The target is a bacterial DUF1311 domain-containing protein: MAIFSCLSLFGQSVSKHPIDVELDRCLQDSSGQSTAGMRECTYAAMDAWDDAMNKTYVELMMALSPASQDSLRQAQRAWLVFRDSQFALNDQVYMNDLNGTMYHVMASYANMDVVKRRAEELRNMMEIVKLK

The starting binder is an antibody Fv: VH: EVQLVESGGGLVQPGGSLRLSCAASGFTVYDSAINWVRQAPGKGLEWVSYIFARFGIIYYADSVKGRFTISRDNAKNSLYLQMNSLRAEDTAVYYCARGLRYRHRTRVLDHWGQGTLVTVSS VL: DIQLTQSPSSLSASVGDRVTITCQASQDIVSYLNWYQQKPGKAPKLLIYDASTLHTGVPSRFSGSGSGTDFTFTISSLQPEDIATYYCQQSYLTWLVTFGGGTKVEIK

The two are predicted to dock like this:
Amino acid sequence: MAIFSCLSLFGQSVSKHPIDVELDRCLQDSSGQSTAGMRECTYAAMDAWDDAMNKTYVELMMALSPASQDSLRQAQRAWLVFRDSQFALNDQVYMNDLNGTMYHVMASYANMDVVKRRAEELRNMMEIVKLK
Amino acid sequence: EVQLVESGGGLVQPGGSLRLSCAASGFTVYDSAINWVRQAPGKGLEWVSYIFARFGIIYYADSVKGRFTISRDNAKNSLYLQMNSLRAEDTAVYYCARGLRYRHRTRVLDHWGQGTLVTVSS
Amino acid sequence: DIQLTQSPSSLSASVGDRVTITCQASQDIVSYLNWYQQKPGKAPKLLIYDASTLHTGVPSRFSGSGSGTDFTFTISSLQPEDIATYYCQQSYLTWLVTFGGGTKVEIK
């Protein structure tokens, strides 16, 4: 109650991430008016999230103790294996088990979201580390 | 057909400047990840810089950071590499290359230009 | 920085020979290692990405394997047109890409 009121009273808002803004613009362009174009826009945004994730990973490595660096390295290695397996699952379900070109667009979004979520996880940790 | 054509190479004295161009056809530079890679005579490959223009992402190798700047001209579907404060060790063939699409491997370079030679000599 | 050490720096082999080139990374790069071929006077050409994936249009005599820090590139039966310098390249640190020193392959 007080926590919810505090956020509202101070006018805090969550700005849309620049990558999300440019994804929306890509989807509104004439190239984004087809299912192929939607997939292209979504995979381009995924590449941008991958770059954001890697930048934050390097920032964390520079800020963390050696023992924490080892833990992050192992977590990221495991996440990369998970990512590729999850991509394979998403592609199989949306492009082979389901029928229709709109499901191929859903596959691209599901794959992008895997990378976006990881970028957000690492960013959240970096923001906490900065408060120390 | 995907093509990349570099131009603007030449002979320049140390401390001088030169601007290289990378003209693309068959795809849009704005929506693609593009890399600059150089090769000194008789030496190996060295990555120089990366740009993904739509998302405002630019990286430079430490060896060129602060001296080289990437810009673009969307109307000409071209990138430029402005090289300032040139040194003898910048002598190389300079390539622009496109990253692999749809595999999230923007540093895996599947299309290369023919290269343009930059010679920095006193 | 991730350093890539290629071995050997050069080799000579006969047509039909099996050729093996190694690439060792200074730290674990999972499978984010790529192989390029460069013929004299030409731009590099992508052969293999992600350690073992053959790029479209590349002959099946080329292959790659490995993960972690140790990677291998193989030409199963060397052909005259395979005279080139071969480079490994890591794409694990996407803001700081690095290449190996190259391996020059010649025909005896």
């Amino acid at each position: 109650m007080a926590i919810f009121s505090c956020l509202s009273l101070f006018g805090q808002s969550v700005s849309k991430h620049p990558i999300d803004v440019e994804l929306d613009r890509c989807l509104q362009d004439s190239s984004g008016q087809s299912t192929a174009g939607m997939r292209e826009c979504t995979y381009a945004a995924m590449d941008a999230w991958d770059d954001a994730m890697n930048k934050t990973y390097v920032e964390l490595m520079m800020a963390l103790s050696p023992a924490s660096q080892d833990s992050l390295r192992q977590a990221q290695r495991a996440w990369l294996v998970f990512r590729d397996s999850q991509f394979a699952l998403n592609d199989q379900v949306y492009m082979n088990d389901l029928n229709g070109t709109m499901y191929h667009v859903m596959a691209s979004y599901a794959n992008m979201d895997v990378v976006k979520r990881r970028a957000e996880e690492l960013r959240n940790m970096m923001e906490i580390v900065k408060l120390k | 057909e995907v093509q990349l054509v570099e131009s603007g190479g030449g002979l320049v004295q140390p401390g001088g400047s030169l601007r290289l161009s990378c003209a693309a056809s068959g795809f849009t530079v704005y929506d693609s990840a593009i890399n600059w890679v150089r090769q000194a005579p008789g030496k190996g490959l060295e990555w120089v810089s990366y740009i993904f223009a739509r998302f405002g992402i630019i990286y430079y190798a430490d060896s060129v950071k602060g001296r080289f700047t990437i810009s673009r001209d969307n109307a000409k579907n071209s990138l430029y590499l402005q090289m300032n404060s040139l040194r003898a060790e910048d002598t190389a063939v300079y390539y622009c290359a496109r990253g692999l699409r749809y595999r999230h491997r923007t540093r895996v370079l599947d299309h290369w230009g023919q290269g343009t030679l930059v010679t920095v000599s006193s | 920085d991730i350093q890539l050490t290629q071995s050997p720096s050069s080799l000579s082999a006969s047509v039909g020979d099996r050729v093996t080139i190694t690439c060792q990374a200074s730290q674990d790069i999972v499978s984010y290692l790529n192989w390029y071929q460069q013929k004299p006077g030409k731009a590099p050409k992508l052969l293999i990405y992600d350690a073992s994936t053959l790029h479209t249009g590349v002959p099946s005599r080329f292959s790659g394997s490995g993960s972690g820090t140790d990677f291998t590139f193989t030409i199963s039966s060397l052909q005259p047109e395979d005279i080139a310098t071969y480079y490994c390249q890591q794409s694990y640190l996407t803001w700081l890409v690095t290449f190996g020193g190259g391996t020059k392959v010649e025909i005896k």

The site is mostly helical. The heavy chain faces an acidic stretch, including Glu22, Glu40, Asp47 and Asp51, and a nonpolar patch around Ile19, Ala44 and Ala48, while the light chain reaches Asn54, Arg77 and Leu80. Binder residues are labelled heavy or light, unlabelled residues are the target's, and numbering is sequential along each chain. All structures and binding effects here are computed, not measured.

The first step changes heavy Tyr59 to His, light Gln27 to Leu and light Tyr92 to Val, for a predicted loss. Light Val92 gives up the ring's packing on Leu80, though its backbone hydrogen-bonds to Asn54. The other two positions had only glancing contacts, so the missing ring is a plausible cause. The starting design remains the baseline.

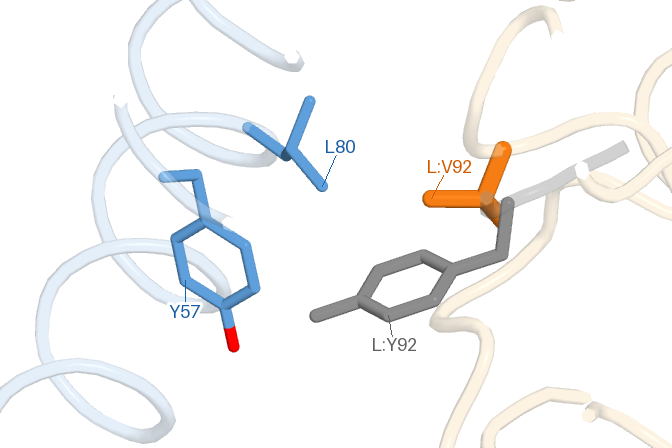
Light Tyr92 to Val near Tyr57 and Leu80, with the old side chain gray, the new one orange and target residues blue. In every panel, a dashed line is a polar contact in that particular model; a bond that most other predictions lack is treated as absent in the text.

Mutating heavy Phe55 to Trp, light Asp28 to Leu and light Tyr32 to Phe brings a large predicted loss. The complex cannot be modelled reliably. Trp may be too bulky for the nonpolar patch, and the light mutations remove the groups that bonded to Arg77 and Arg83.

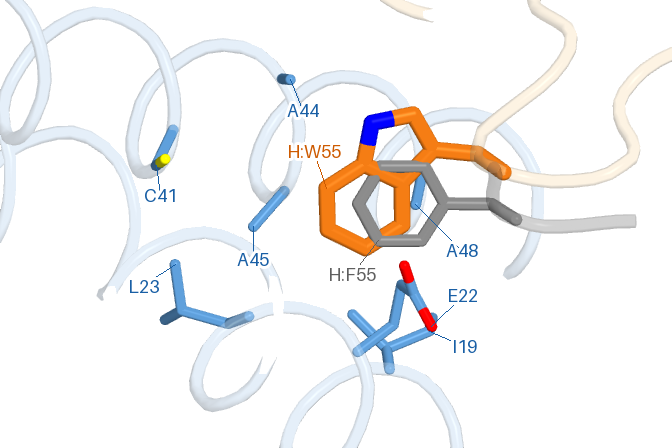
Heavy Phe55 to Trp near Ile19, Glu22, Ala44 and Ala48.

Heavy Tyr50 to Trp with heavy Arg101 to Phe also gives a large predicted loss. Again the binder's placement is uncertain. The original residues supplied a hydrogen bond to Asp51 and a salt bridge to Glu40, respectively, and losing either could matter.

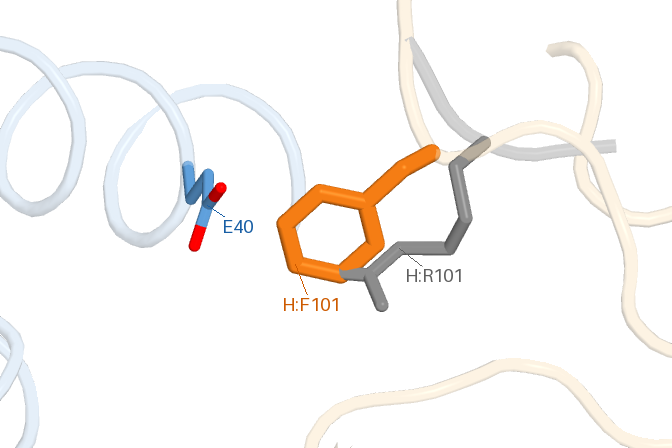
Heavy Arg101 to Phe beside Glu40.

Next come heavy Ala33 to Arg and light Leu96 to Met, and the result is a predicted gain. Where alanine made no lasting contact, heavy Arg33 lies against Asp47 and forms salt bridges with it and Asp51. Neither residue at light 96 engages the target here, so the added positive charge is the likelier cause. Both mutations enter the baseline.

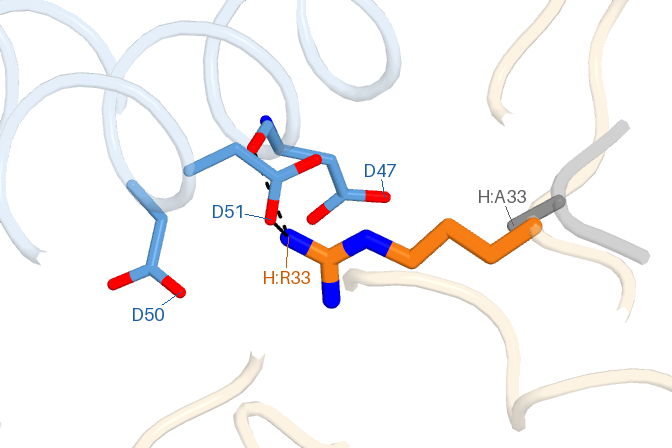
Heavy Ala33 to Arg with Asp47, Asp50 and Asp51.

Light Val30 to Gly leaves predicted binding about the same. Both this position and light Asp28 stop packing against Arg77, which suggests that this packing contributes little. The baseline keeps valine.

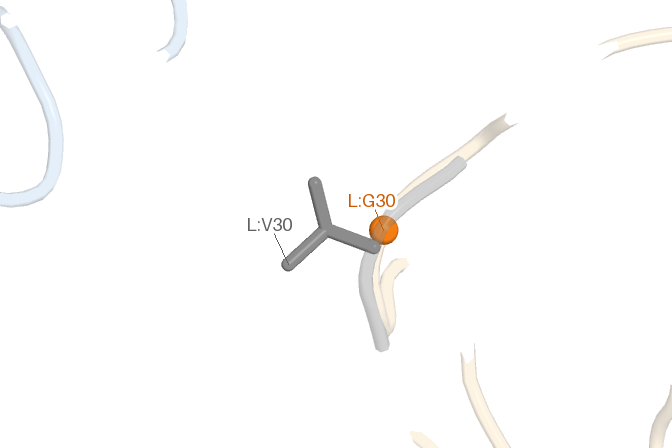
Light Val30 to Gly, with the old binder overlaid on the new pose.

Changing light Trp95 to Ala yields a predicted gain. The indole rested on Asn54 and Val58, whereas alanine makes no stable contact. Elsewhere, the heavy Tyr102 backbone gains a hydrogen bond to Asp47 and heavy His104 gains one to Asp50, although heavy Tyr50 loses its bond to Asp51. Removing bulk may let the neighboring heavy loop settle better. The mutation is carried forward.

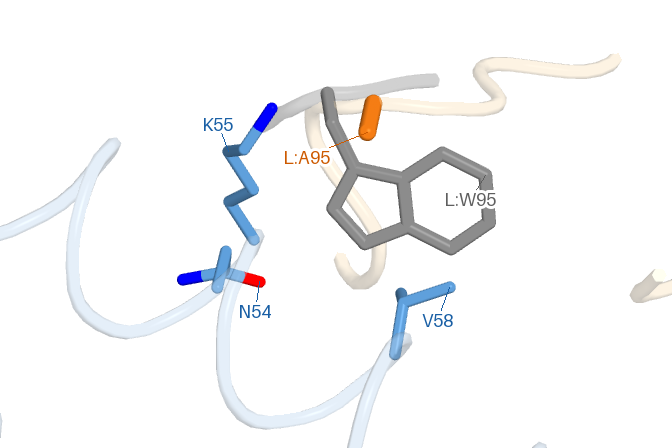
Light Trp95 to Ala near Asn54, Lys55 and Val58.

Together, heavy Arg33 to Ser, heavy Phe55 to His and light Leu93 to Val produce a large predicted loss. Serine drops the Asp47 salt bridge, and valine no longer reaches Tyr57. The smaller, more polar histidine keeps Ala44 and Ala48 but loses Ile19, Glu22 and Ala45. Any of these changes could contribute.

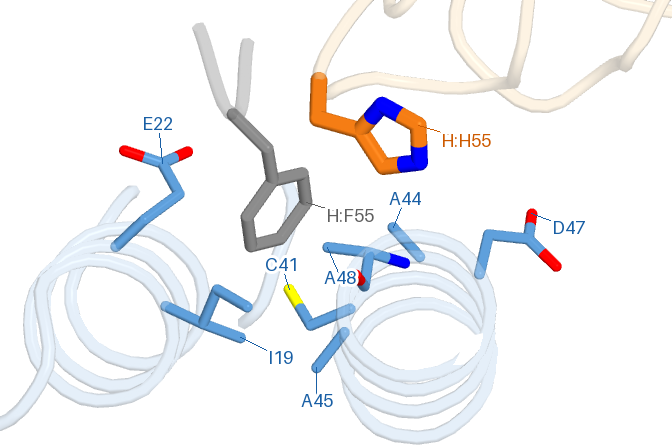
Heavy Phe55 to His near Ile19, Glu22, Ala44 and Ala48.

Heavy Phe52 to Tyr, made alone, is a predicted loss. The ring that sat against Ala44 now only grazes it and Asp47, and heavy Arg54 comes away from Cys26. The added hydroxyl seems to fit poorly, even though heavy Tyr50 regains its bond to Asp51.

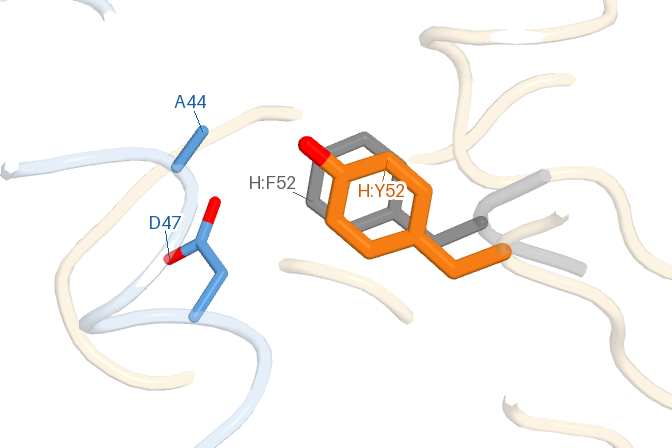
Heavy Phe52 to Tyr beside Ala44 and Asp47.

With light Asp28 to Pro and light Leu93 to Phe, the prediction is a loss. Proline removes the Arg77 salt bridge, and phenylalanine lies on Leu80 where leucine lay on Tyr57. The binder shifts, and heavy Tyr102 loses its hold on Tyr43 and Asp47. A new salt bridge from heavy Arg101 to Asp47 apparently does not compensate.

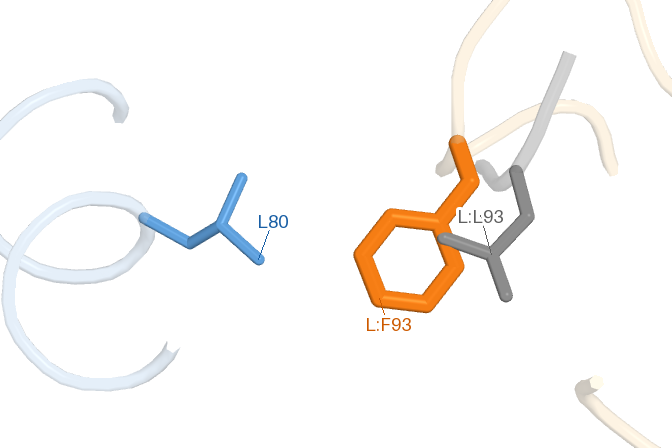
Light Leu93 to Phe near Leu80, with the old binder overlaid on the new pose.

The next step mutates heavy Tyr50 to Arg, heavy Arg54 to Asn and heavy Phe55 to Pro, and the predicted loss is large. Asparagine gives up the Glu22 salt bridge and Cys26 packing, proline leaves the nonpolar patch, and the new arginine finds no steady partner. The binder shifts, consistent with this loop serving as an anchor.

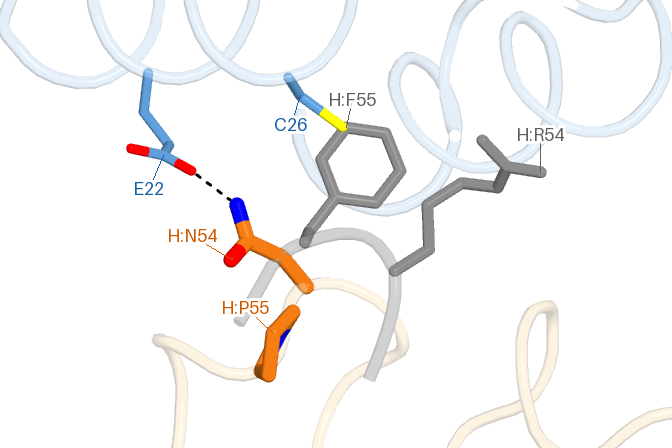
Heavy Phe55 to Pro and heavy Arg54 to Asn near Glu22 and Cys26, with the old binder overlaid on the new pose.

Light Thr94 to Ser is predicted to be roughly neutral. Threonine hydrogen-bonds to Asp51 and leans on Asn54, while serine bonds to Asn54 through both backbone and side chain. Either small hydroxyl residue appears to serve, and the baseline keeps threonine.

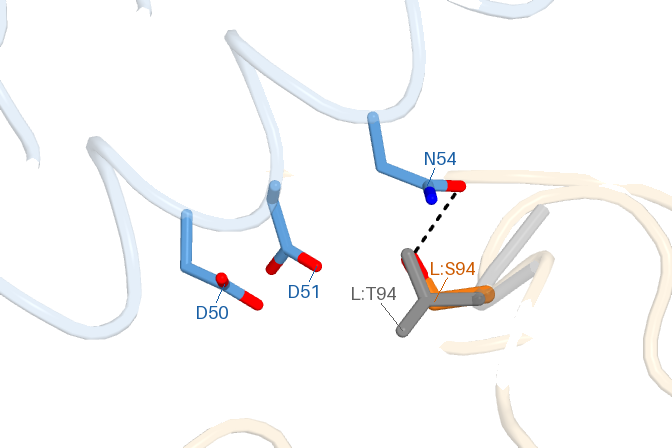
Light Thr94 to Ser with Asp50, Asp51 and Asn54.

Combining heavy Arg103 to Asn, heavy Thr106 to Ser and light Tyr32 to Trp gives a predicted gain. Heavy Asn103 trades Phe87 packing and an Asp91 salt bridge for Asp50 packing and a backbone hydrogen bond to Asp47. Heavy Ser106 leaves Asp47, and light Trp32 keeps Leu80 but loses the bond to Arg83. Heavy Tyr50 also returns to Asp51. The heavy loop may fit the acidic helix better, but these mixed changes single out no one mutation. All three join the baseline.

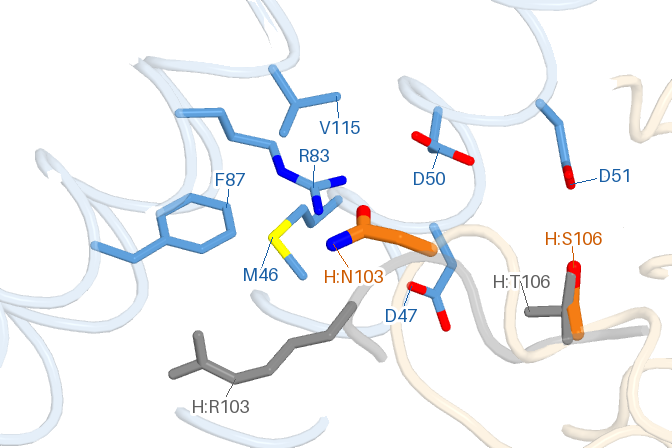
Heavy Arg103 to Asn and heavy Thr106 to Ser near Asp47, Asp50, Asp51 and Phe87.

On its own, light Tyr92 to His causes a large predicted loss. Tyrosine packs against Leu80, whereas histidine only brushes it and Asn54. As valine also lost this packing, the position seems to need a large ring to cover the leucine.

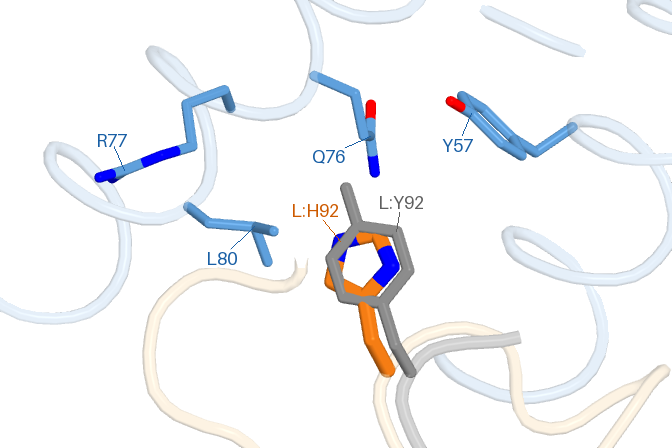
Light Tyr92 to His near Tyr57, Gln76, Arg77 and Leu80.

Light Val30 to Ile plus light Val97 to Ile makes little predicted difference. Light Ile30 keeps Arg77 and extends to Leu80 without evident benefit, and light 97 stays off the target. Neither mutation is kept.

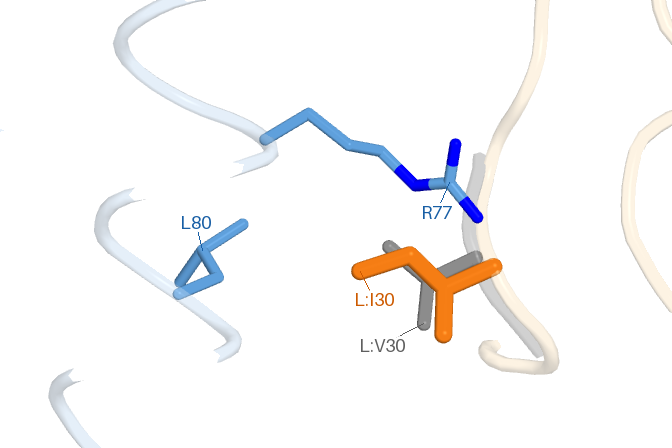
Light Val30 to Ile beside Arg77 and Leu80.

Mutating heavy Phe52 to Tyr, heavy His104 to Leu and light Thr94 to Ser leads to a large predicted loss. Histidine only skimmed Asp50, while leucine nestles among Met46, Asp47, Asp50, Arg83 and Phe87. However, heavy Asn103 loses its backbone bond to Asp47, and heavy Tyr52 sits on Ala48 instead of Ala44. Light Ser94 retains the Asn54 bond. The tyrosine is a suspect, given its earlier result, but leucine's own effect is unresolved.

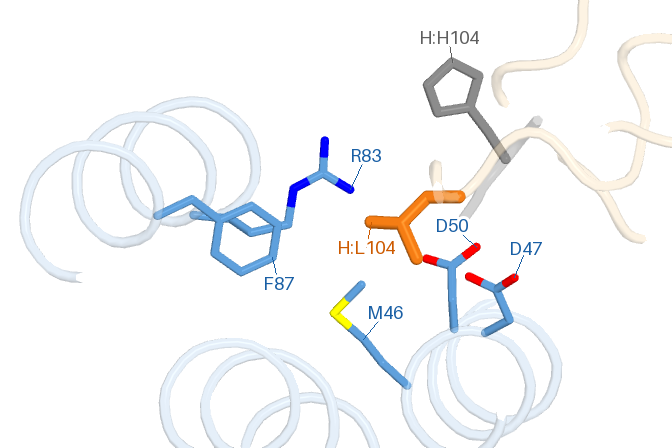
Heavy His104 to Leu among Met46, Asp47, Asp50, Arg83 and Phe87.

Light Val30 to Ile alone leaves predicted binding essentially unchanged. Its packing moves from Arg77 to Leu80. Like the glycine result, this points to a tolerant position, and the baseline stands.

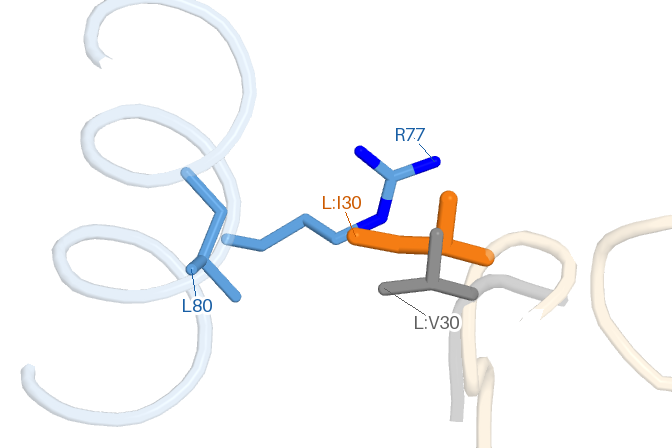
Light Val30 to Ile with Arg77 and Leu80.

The best design, a large predicted gain over the start, carries heavy Arg33, heavy Asn103, heavy Ser106, light Trp32, light Ala95 and light Met96: VH: EVQLVESGGGLVQPGGSLRLSCAASGFTVYDSRINWVRQAPGKGLEWVSYIFARFGIIYYADSVKGRFTISRDNAKNSLYLQMNSLRAEDTAVYYCARGLRYNHRSRVLDHWGQGTLVTVSS VL: DIQLTQSPSSLSASVGDRVTITCQASQDIVSWLNWYQQKPGKAPKLLIYDASTLHTGVPSRFSGSGSGTDFTFTISSLQPEDIATYYCQQSYLTAMVTFGGGTKVEIK

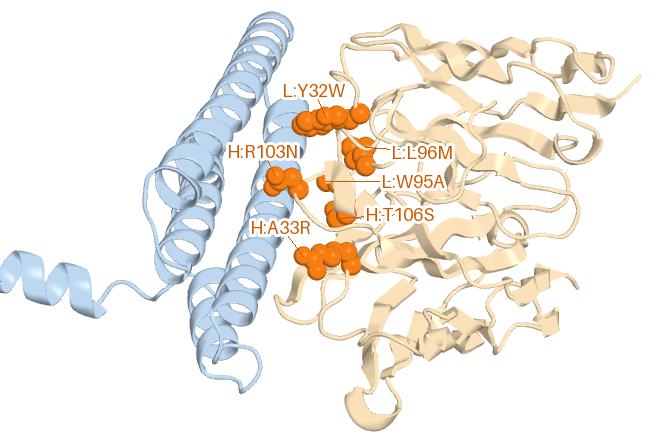
The whole final complex, with the target pale blue, the binder pale orange and mutated side chains as orange spheres.

The predictions favor a binder that pairs positive charges with this target's acidic residues and covers its nonpolar spots with well-fitted rings. In the final model, which is confident, heavy Arg33 meets Asp47, heavy Arg107 meets Asp51, and heavy Arg54 meets Glu22 and Asp29, while light Asp28 answers the basic Arg77. Positive charge is not needed everywhere, since heavy Asn103 replaces an arginine in a favored combination.

Single mutations support keeping light Tyr92 on Leu80 and heavy Phe52 on Ala44, and using a small residue at light 95. Heavy Phe55 also appears to carry the interface at the Ile19 and Ala48 patch, although every replacement came with other mutations. Light 30 and light 94 tolerate the changes tried alone. The predictions disfavor making the rings at heavy 52, heavy 55 and light 92 smaller or more polar, keeping Trp at light 95, and combinations that strip the salt bridges of heavy Arg33, heavy Arg54 or light Asp28.